# Designing a nanobody against phosphoinositide phospholipase C

Target, phosphoinositide phospholipase C from Galeoidea: MVGNSQGKHQEALREDEDVKFMMVGSNLQKIKSRFWKKNRRMKLQEDGLSVWCESKSGKKPSIFSVMDIRDIQEGHRSEVMKKHGSSFSEKRCFTITFTGNRTDLDLVADSEEEGRKWVQGFKKLRKKAEAMSQREKIHQYPF

Starting nanobody, numbered sequentially rather than by an antibody scheme: QVQLQESGGGLVQPGGSLRLSCAASGTDADINYMGWYRQAPGKERELVASIVGRGYTYYAESVEGRFTISRDNVKNTLYLQMNSLKPEDTAMYYCRDREYESWGQGTQVTVSS

In silico complex, binder last:
Amino acid sequence: MVGNSQGKHQEALREDEDVKFMMVGSNLQKIKSRFWKKNRRMKLQEDGLSVWCESKSGKKPSIFSVMDIRDIQEGHRSEVMKKHGSSFSEKRCFTITFTGNRTDLDLVADSEEEGRKWVQGFKKLRKKAEAMSQREKIHQYPF
Amino acid sequence: QVQLQESGGGLVQPGGSLRLSCAASGTDADINYMGWYRQAPGKERELVASIVGRGYTYYAESVEGRFTISRDNVKNTLYLQMNSLKPEDTAMYYCRDREYESWGQGTQVTVSS
């Protein structure tokens, strides 16, 4: 008979090294086309739910919830990345897809290490978000 | 830009309740990514609760189970229901629009016998 995992001290996501990196934030390139590649600062906010992404002056800031992420695709998986991101190392590239009508976000990290941290951090947060959404009426986001 | 105005603070005895309100106005104002912060004397501002997206919530451990964040998207108003108040909840409370990084002016909550 196999019971639930019982950890005596379960480490909170706030203490995870990849998540801590995301909370400090970093610069990435946002890719839309051959001639549209822009540097943007991105960071996870203090609630572990909101991701803020810099916009150009005078434009509404881009913000999304980790609860709205559908998938994190590493490397040159999206059409935009295949066409316009192939000059960047696969390990620097990732794509965030969303539920609903929000457009995919194609990003190139400044380094392979930073790319890995973003991807792993998002995957950990998404895993928590999926568990939470099934019990949303009873539980809060445990950040 | 978004303008935020908090109200509902005051003096209350331990165990009491208060409901804070934050009215949002301005061009393109919405309340999809909002939070309540507080700052006690001599301390840094800390996130108390947030409500984001389709209604996902976060609470600081110190207030979980006692405070409830909510919003009314028709009135563009954010709320914080504070129950079972303790002296350590004494602080200036601020509403923040996380999307535009705007702050309100603050409303004082004092919990004292």
């Amino acid at each position: 008979m196999v019971g639930n995992s019982q950890g005596k001290h379960q480490e909170a996501l706030r203490e995870d090294e990849d998540v801590k990196f995301m909370m400090v934030g970093s610069n990435l390139q946002k890719i839309k086309s051959r001639f549209w590649k822009k540097n943007r600062r991105m960071k996870l906010q203090e609630d572990g739910l909101s991701v803020w992404c810099e916009s150009k002056s005078g434009k509404k800031p881009s913000i999304f919830s980790v609860m709205d992420i559908r998938d994190i695709q590493e490397g040159h998986r999206s059409e935009v990345m295949k066409k316009h991101g192939s000059s960047f190392s696969e390990k620097r590239c990732f794509t965030i897809t969303f539920t609903g009508n929000r457009t995919d976000l194609d990003l190139v990290a400044d380094s392979e290490e930073e790319g890995r941290k973003w991807v792993q951090g998002f995957k950990k947060l998404r895993k928590k978000a999926e568990a939470m959404s099934q019990r949303e009426k009873i539980h809060q986001y445990p950040f | 830009q978004v303008q935020l105005q908090e109200s509902g603070g005051g003096l209350v005895q331990p165990g009491g309740s208060l409901r804070l309100s934050c009215a949002a106005s301005g061009t393109d104002a919405d309340i999809n990514y909002m939070g309540w912060y507080r700052q006690a004397p001599g301390k840094e501002r800390e996130l108390v609760a947030s409500i984001v997206g389709r209604g996902y919530t976060y609470y600081a451990e110190s207030v979980e189970g006692r405070f409830t964040i909510s919003r009314d998207n028709v009135k563009n108003t954010l709320y914080l229901q504070m129950n079972s108040l303790k002296p350590e909840d004494t602080a200036m409370y601020y509403c923040r629009d996380r999307e535009y990084e705007s702050w309100g002016q603050g409303t004082q909550v004092t919990v004292s016998s």

All structures here are predicted, and every binding outcome is computed from them rather than measured.

## 1. Y56R/Y100F

The predicted consequence of Y56R/Y100F is greatly weakened binding. In the starting binder, Y56 in CDR2 rests against target M67 and E136, and Y100 in CDR3 against target K60. The mutant cannot be placed reliably on the target, so contacts cannot tell us which change is responsible. The starting design remains the running best.

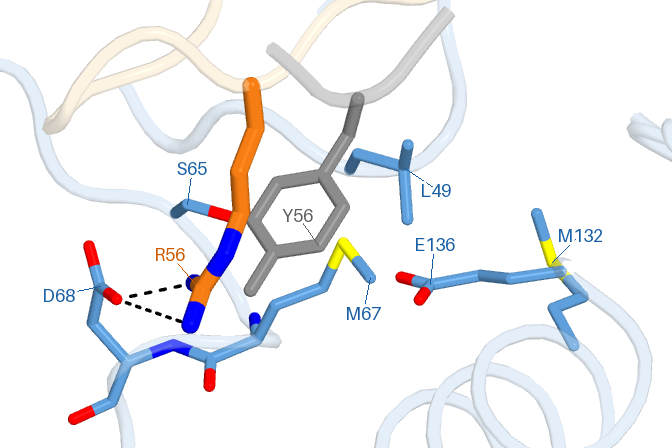
Y56R near target M67, D68 and E136, with the old side chain gray, the new one orange and target residues blue. The close-ups each come from a single predicted structure, whose polar contacts are dashed; only those that persist from model to model count as bonds in the text.

## 2. E99L/Y100W

For E99L/Y100W, the computed verdict is an improved binder. In CDR3, L99 gives up the glutamate's salt bridge to target K60 but still lies against K60 and I63, adding contact with target S62 and a backbone hydrogen bond to target W52. W100 spreads across target K59, K60 and P61. Broader nonpolar contact plausibly outweighs the lost charge pair, though neither change is isolated. Both are carried forward.

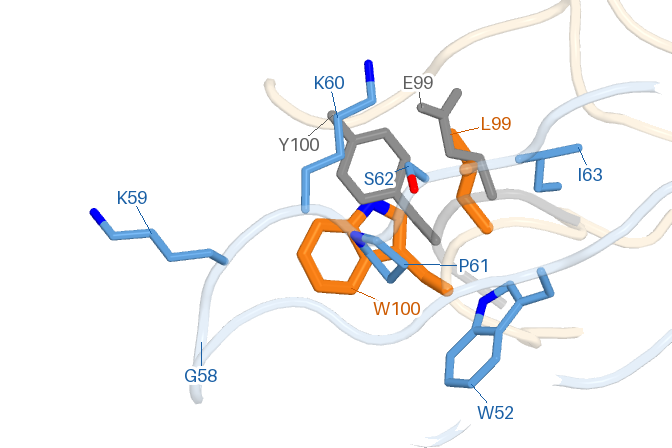
E99L/Y100W beside target W52 and the stretch from G58 to I63.

## 3. L99R

L99R appears detrimental to predicted binding. Arginine keeps the backbone hydrogen bond to target W52 but loses contact with target S62 and brings a positive charge near target K60. The binder shifts, and its Y37 loses contact with target E46. Charge repulsion is a likely cause, and L99 stays.

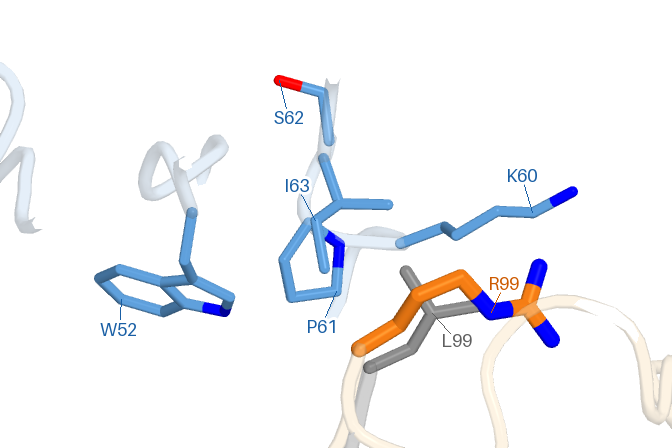
L99R among target W52, K60, S62 and I63.

## 4. Y58A/L99Y

Mutant Y58A/L99Y is predicted to lower affinity. In CDR2, the Y58 ring lies against target D47, which alanine only grazes. Y99 keeps leucine's contacts with target W52, K60 and I63, but not S62. Either the missing ring at 58 or the extra bulk at 99 could explain the loss, and neither change is kept.

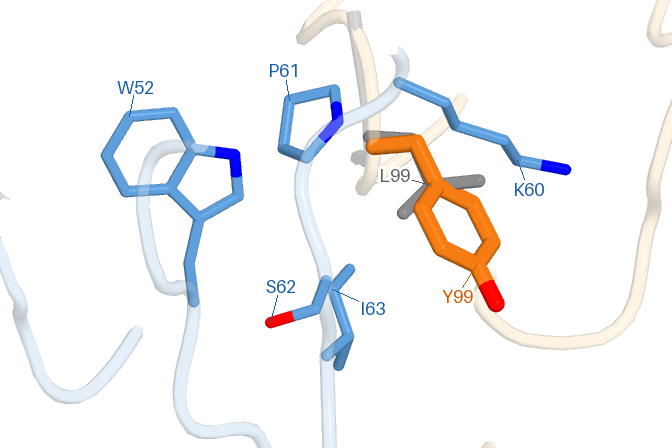
L99Y beside target W52 and K60 to I63.

## 5. W100E

W100E results in much weaker modelled binding. Tryptophan covers target K59, K60 and P61, whereas glutamate hardly reaches K60. Binder L99 also loses its backbone hydrogen bond to target W52. Nearby lysines do not guarantee a salt bridge: this loop seems to prefer a broad ring against its proline and lysine carbons. W100 stays.

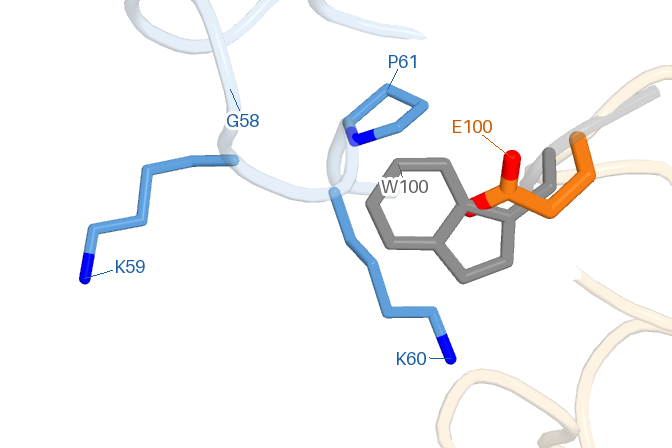
W100E at target G58, K59, K60 and P61.

## 6. Y33R/Y56H

The verdict on Y33R/Y56H is a severely impaired binder in the prediction. In CDR1, Y33 touches target I63, while R33 sits near the like charge of target K60 in a shifted pose. H56 keeps contact with target M67 but loses target S65 and the hydrogen bond to D68. Repulsion and lost contacts may both contribute, and the running best stands.

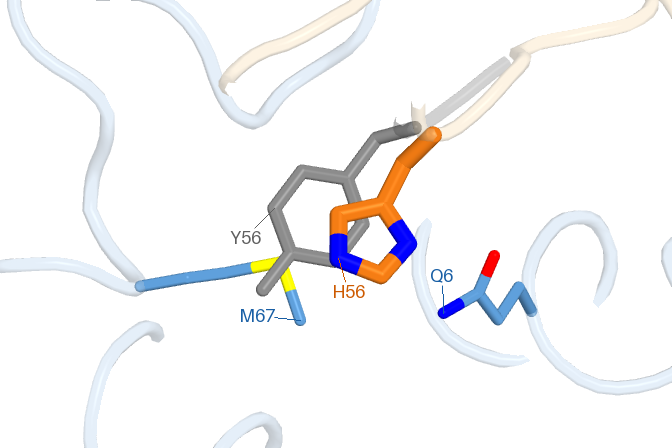
Y56H near target Q6 and M67, with the old binder laid onto the new pose.

## 7. G55Q

G55Q appears inconsequential for predicted binding. This CDR2 glycine has no consistent target partner, and glutamine only brushes target D68, K137 and I138. The position seems to lie at the rim, where an added side chain gains little. The change is not kept.

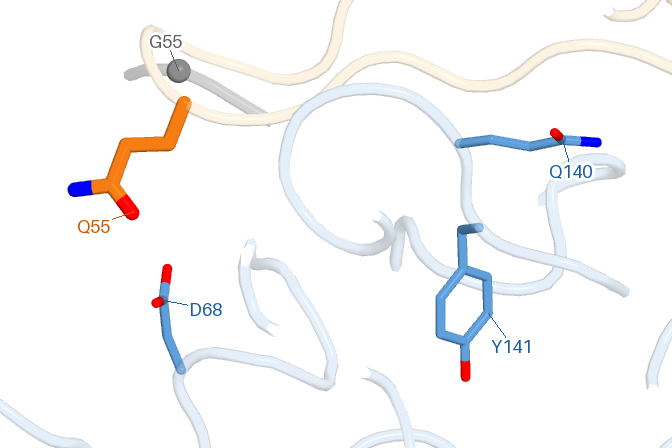
G55Q near target D68, Q140 and Y141.

## 8. Y58K/L99W

Y58K/L99W is expected to lower affinity sharply. It replaces the ring lying on target D47 with a flexible charged chain, and enlarges the side chain fitted against target K60, S62 and I63. No dependable pose emerges, so the cause is unresolved. Both changes are dropped.

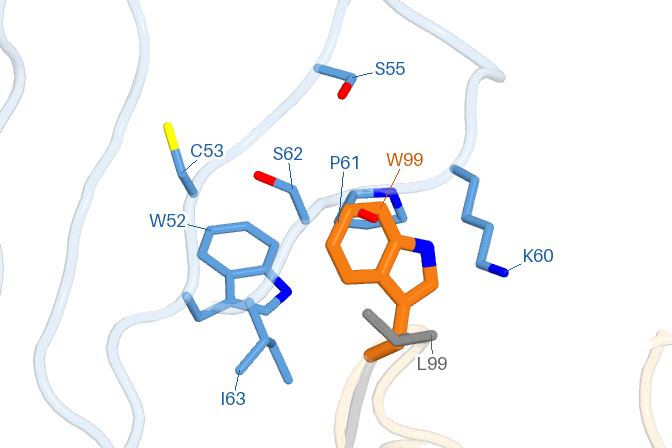
L99W near target W52, K60 and I63, with the mutant laid onto the earlier design's pose.

## 9. R98H

The computed consequence of R98H is stronger binding. In CDR3, R98 forms a salt bridge with target D47 and hydrogen bonds with target Q45 and S50; histidine only skims these residues. The pose shifts, however: binder Y33 gains contact with target F64 and a hydrogen bond to the S65 backbone, while binder L99 reaches target P61. A shorter side chain may let the rest of the interface settle better. H98 joins the running best.

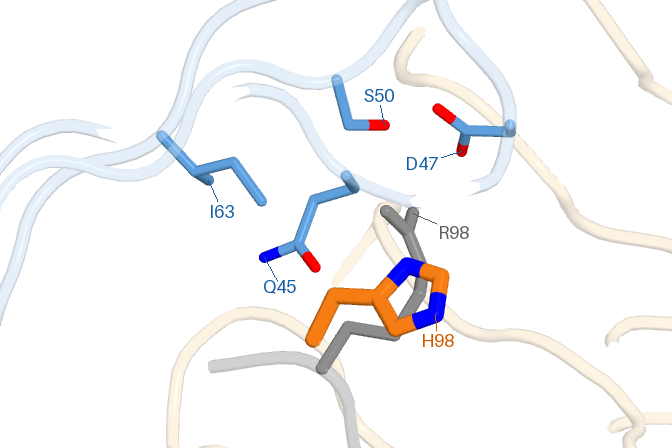
R98H among target Q45, D47, S50 and I63.

## 10. G55N/E101K

For G55N/E101K, the predicted verdict is an equivalent binder. N55 finds no lasting partner. In CDR3, K101 still leans on target W52, but the salt bridge with target K43 becomes a meeting of like charges. The shifted pose adds a salt bridge from binder R96 to target E46 and a backbone hydrogen bond from binder H98 to target Q45, which may compensate. Neither change is kept.

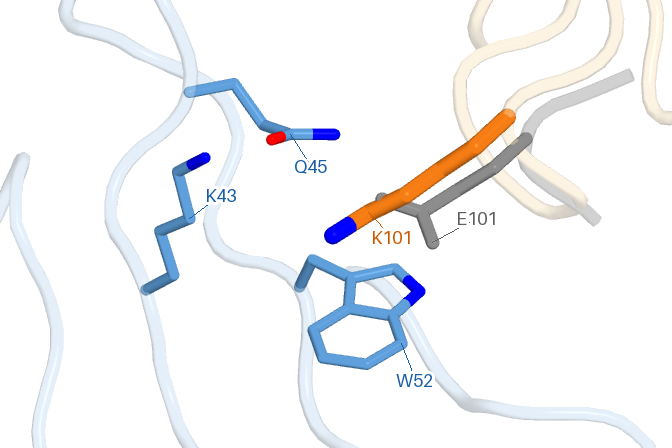
E101K beside target K43, Q45 and W52.

## 11. Y33L

Y33L appears highly detrimental to modelled binding. In the running best, Y33 nestles against target S50, I63, F64 and S65 and hydrogen bonds to the S65 backbone. Leucine has neither ring nor hydroxyl, and the mutant has no trustworthy pose. This single change suggests that Y33 is an anchor, and tyrosine stays.

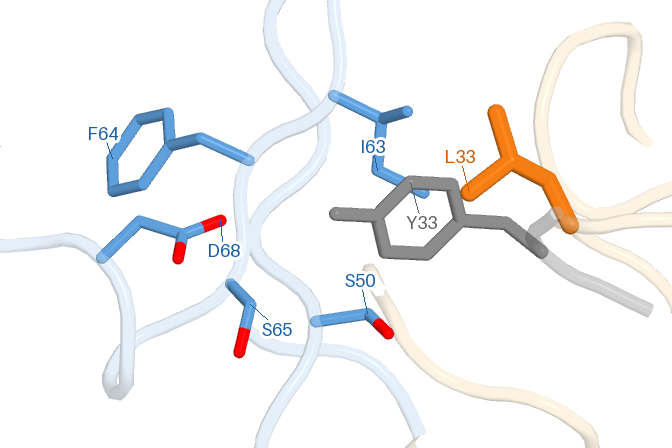
Y33L facing target S50, I63, F64 and S65.

## 12. G55W/Y56V

G55W/Y56V is predicted to preserve affinity. The binder shifts, and W55 makes no sustained contact despite its size. V56 keeps the tyrosine's contact with target M67 but loses target K137. A smaller nonpolar group therefore seems sufficient at 56, at least alongside W55. The running best is unchanged.

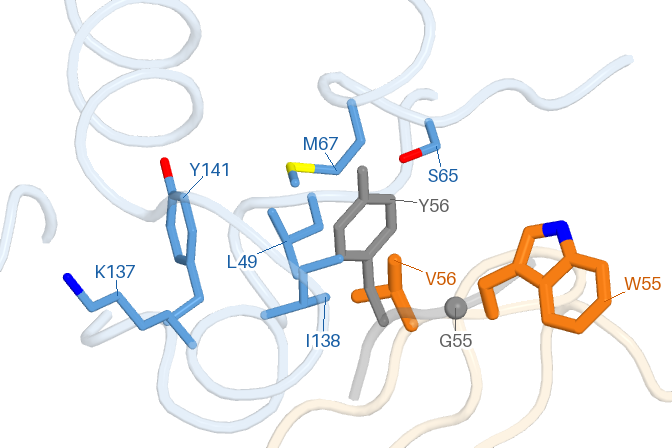
G55W/Y56V near target M67, K137 and Y141.

## 13. H98L/E101Q

H98L/E101Q leads to stronger predicted binding. Where histidine makes only glancing contacts, L98 forms a backbone hydrogen bond to target Q45. Q101 trades the salt bridge with target K43 for hydrogen bonds to K43 and Q45, and stays against target W52. As the pose adjusts, binder Y37 and S50 settle against target E46 and D47 respectively, and binder R54 forms a salt bridge with target D68. The gain may come from this wider fit, and neither change can claim it alone. Both are carried forward.

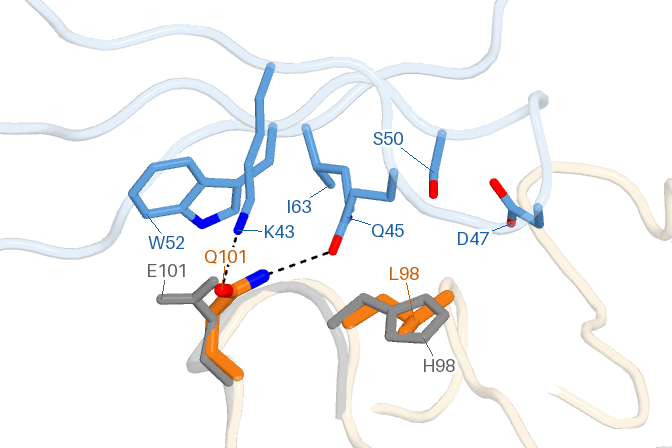
H98L/E101Q among target K43, Q45, D47 and W52.

## 14. Y33K/L98E

The computed verdict on Y33K/L98E is a greatly impaired binder. Lysine removes the ring that lies against target S50 and I63 to S65. Glutamate adds negative charge at a position bonded to target Q45, close to the acidic E46 and D47. Either could be harmful, but without a reliable pose this remains inference. Neither is kept.

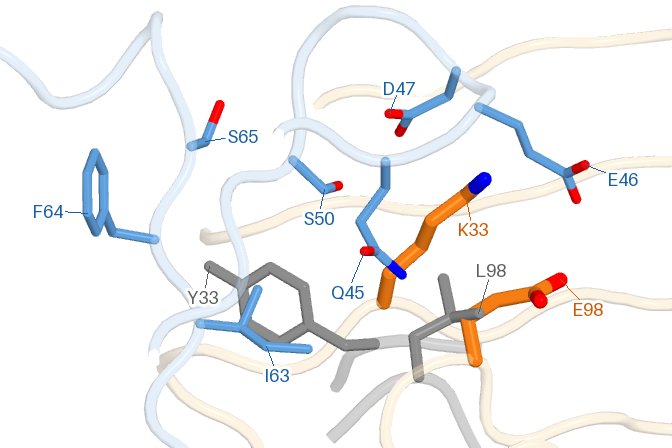
Y33K/L98E near target Q45 to D47 and I63 to S65.

## 15. S50A/T57Y

S50A/T57Y appears to harm predicted binding. In CDR2, alanine removes the binder S50 hydroxyl, and the hydrogen bond to target D47 disappears. Y57 loses the backbone-to-backbone hydrogen bond with target Y141 and only grazes target L49, E136 and Q140. Binder V52 gains contacts, but the salt bridge from binder R54 to target D68 breaks. The lost polar bonds plausibly account for the decline, and both changes are dropped.

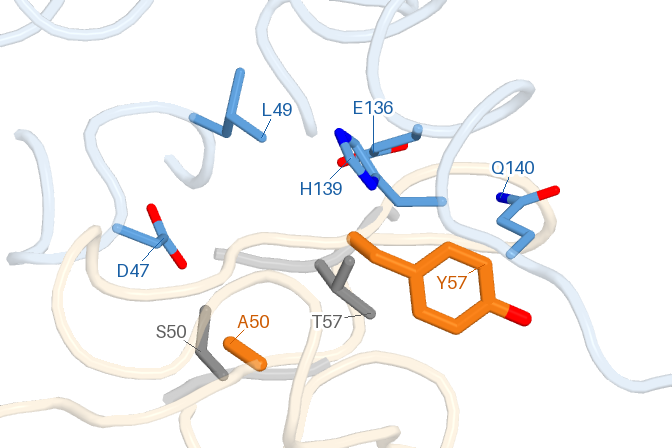
S50A/T57Y near target D47, L49, E136 and Q140.

## 16. T57V

Mutant T57V is expected to preserve affinity. Valine resembles threonine in shape and lightly touches target L49, but the backbone bond to target Y141 is again lost. That bond thus seems dispensable, which points to S50A or the bulk of Y57 in the previous mutant. The running best keeps T57.

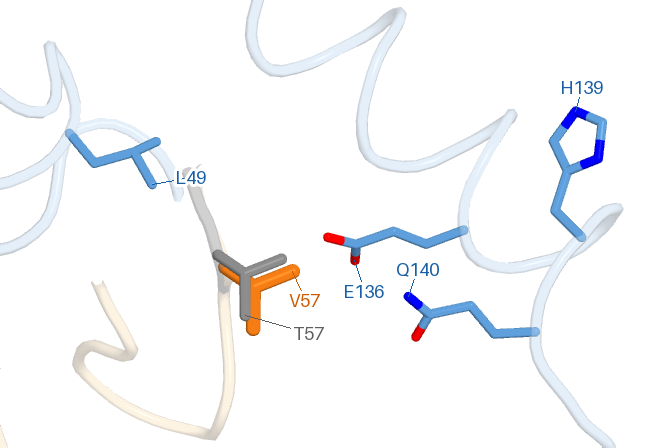
T57V near target L49, E136, H139 and Q140.

## 17. Y33M/Y58L

The modelled consequence of Y33M/Y58L is far weaker binding. Methionine replaces the ring at target I63 to S65. Leucine replaces Y58, which here hydrogen bonds to target R14 and lies against target D47 and F143. No convincing pose results. Nonpolar character alone seems insufficient at one or both sites, and the tyrosines stay.

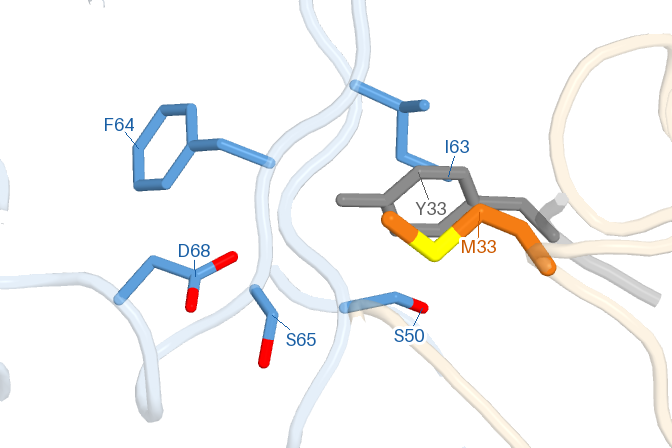
Y33M facing target S50, I63, F64 and S65.

## 18. Q101L

For Q101L, the predicted verdict is an equivalent binder. Leucine gives up the hydrogen bonds to target K43 and Q45 but remains against target W52. Those bonds apparently add little net benefit, as is common where water can substitute. Q101 is retained.

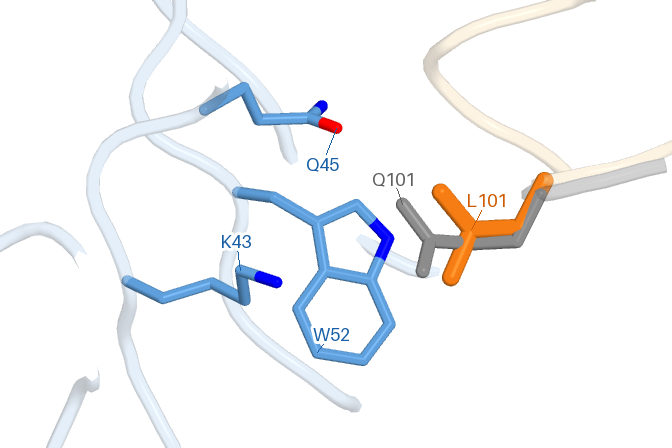
Q101L beside target K43, Q45 and W52.

## What this target wants from a binder

The best design overall is mutant 13, which carries R98L/E99L/Y100W/E101Q relative to the start. It is predicted to bind far better than the starting design, with a confidently modelled interface.

Final sequence: QVQLQESGGGLVQPGGSLRLSCAASGTDADINYMGWYRQAPGKERELVASIVGRGYTYYAESVEGRFTISRDNVKNTLYLQMNSLKPEDTAMYYCRDLLWQSWGQGTQVTVSS

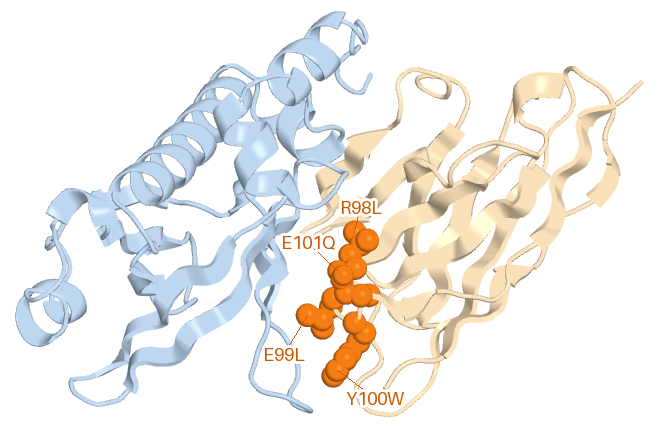
The final complex, with the target pale blue, the binder pale orange and side chains that differ from the start as orange spheres.

The predictions favor tyrosine at binder position 33, covering target I63 to S65 and hydrogen bonding to the backbone there. Every mutant replacing it fares far worse, though only Y33L isolates the position. In CDR3, they favor leucine at 99 and tryptophan at 100, which lay nonpolar surface along target K60 to I63. At 98, they favor a shorter, largely uncharged side chain over arginine, despite arginine's salt bridge.

The predictions also support keeping binder S50 and Y58 against target D47, although this evidence comes only from paired changes. Binder Y37 and R96 engage target E46, and binder R54 pairs with target D68, but none is tested directly. There is more freedom at 55, at 56 and 57, where valine is tolerated, and at 101, where varied side chains rest on target W52.

The changes to avoid, by these predictions, are removing the ring at 33, putting positive charge at 99 beside target K60, and trading the broad ring at 100 for an acid.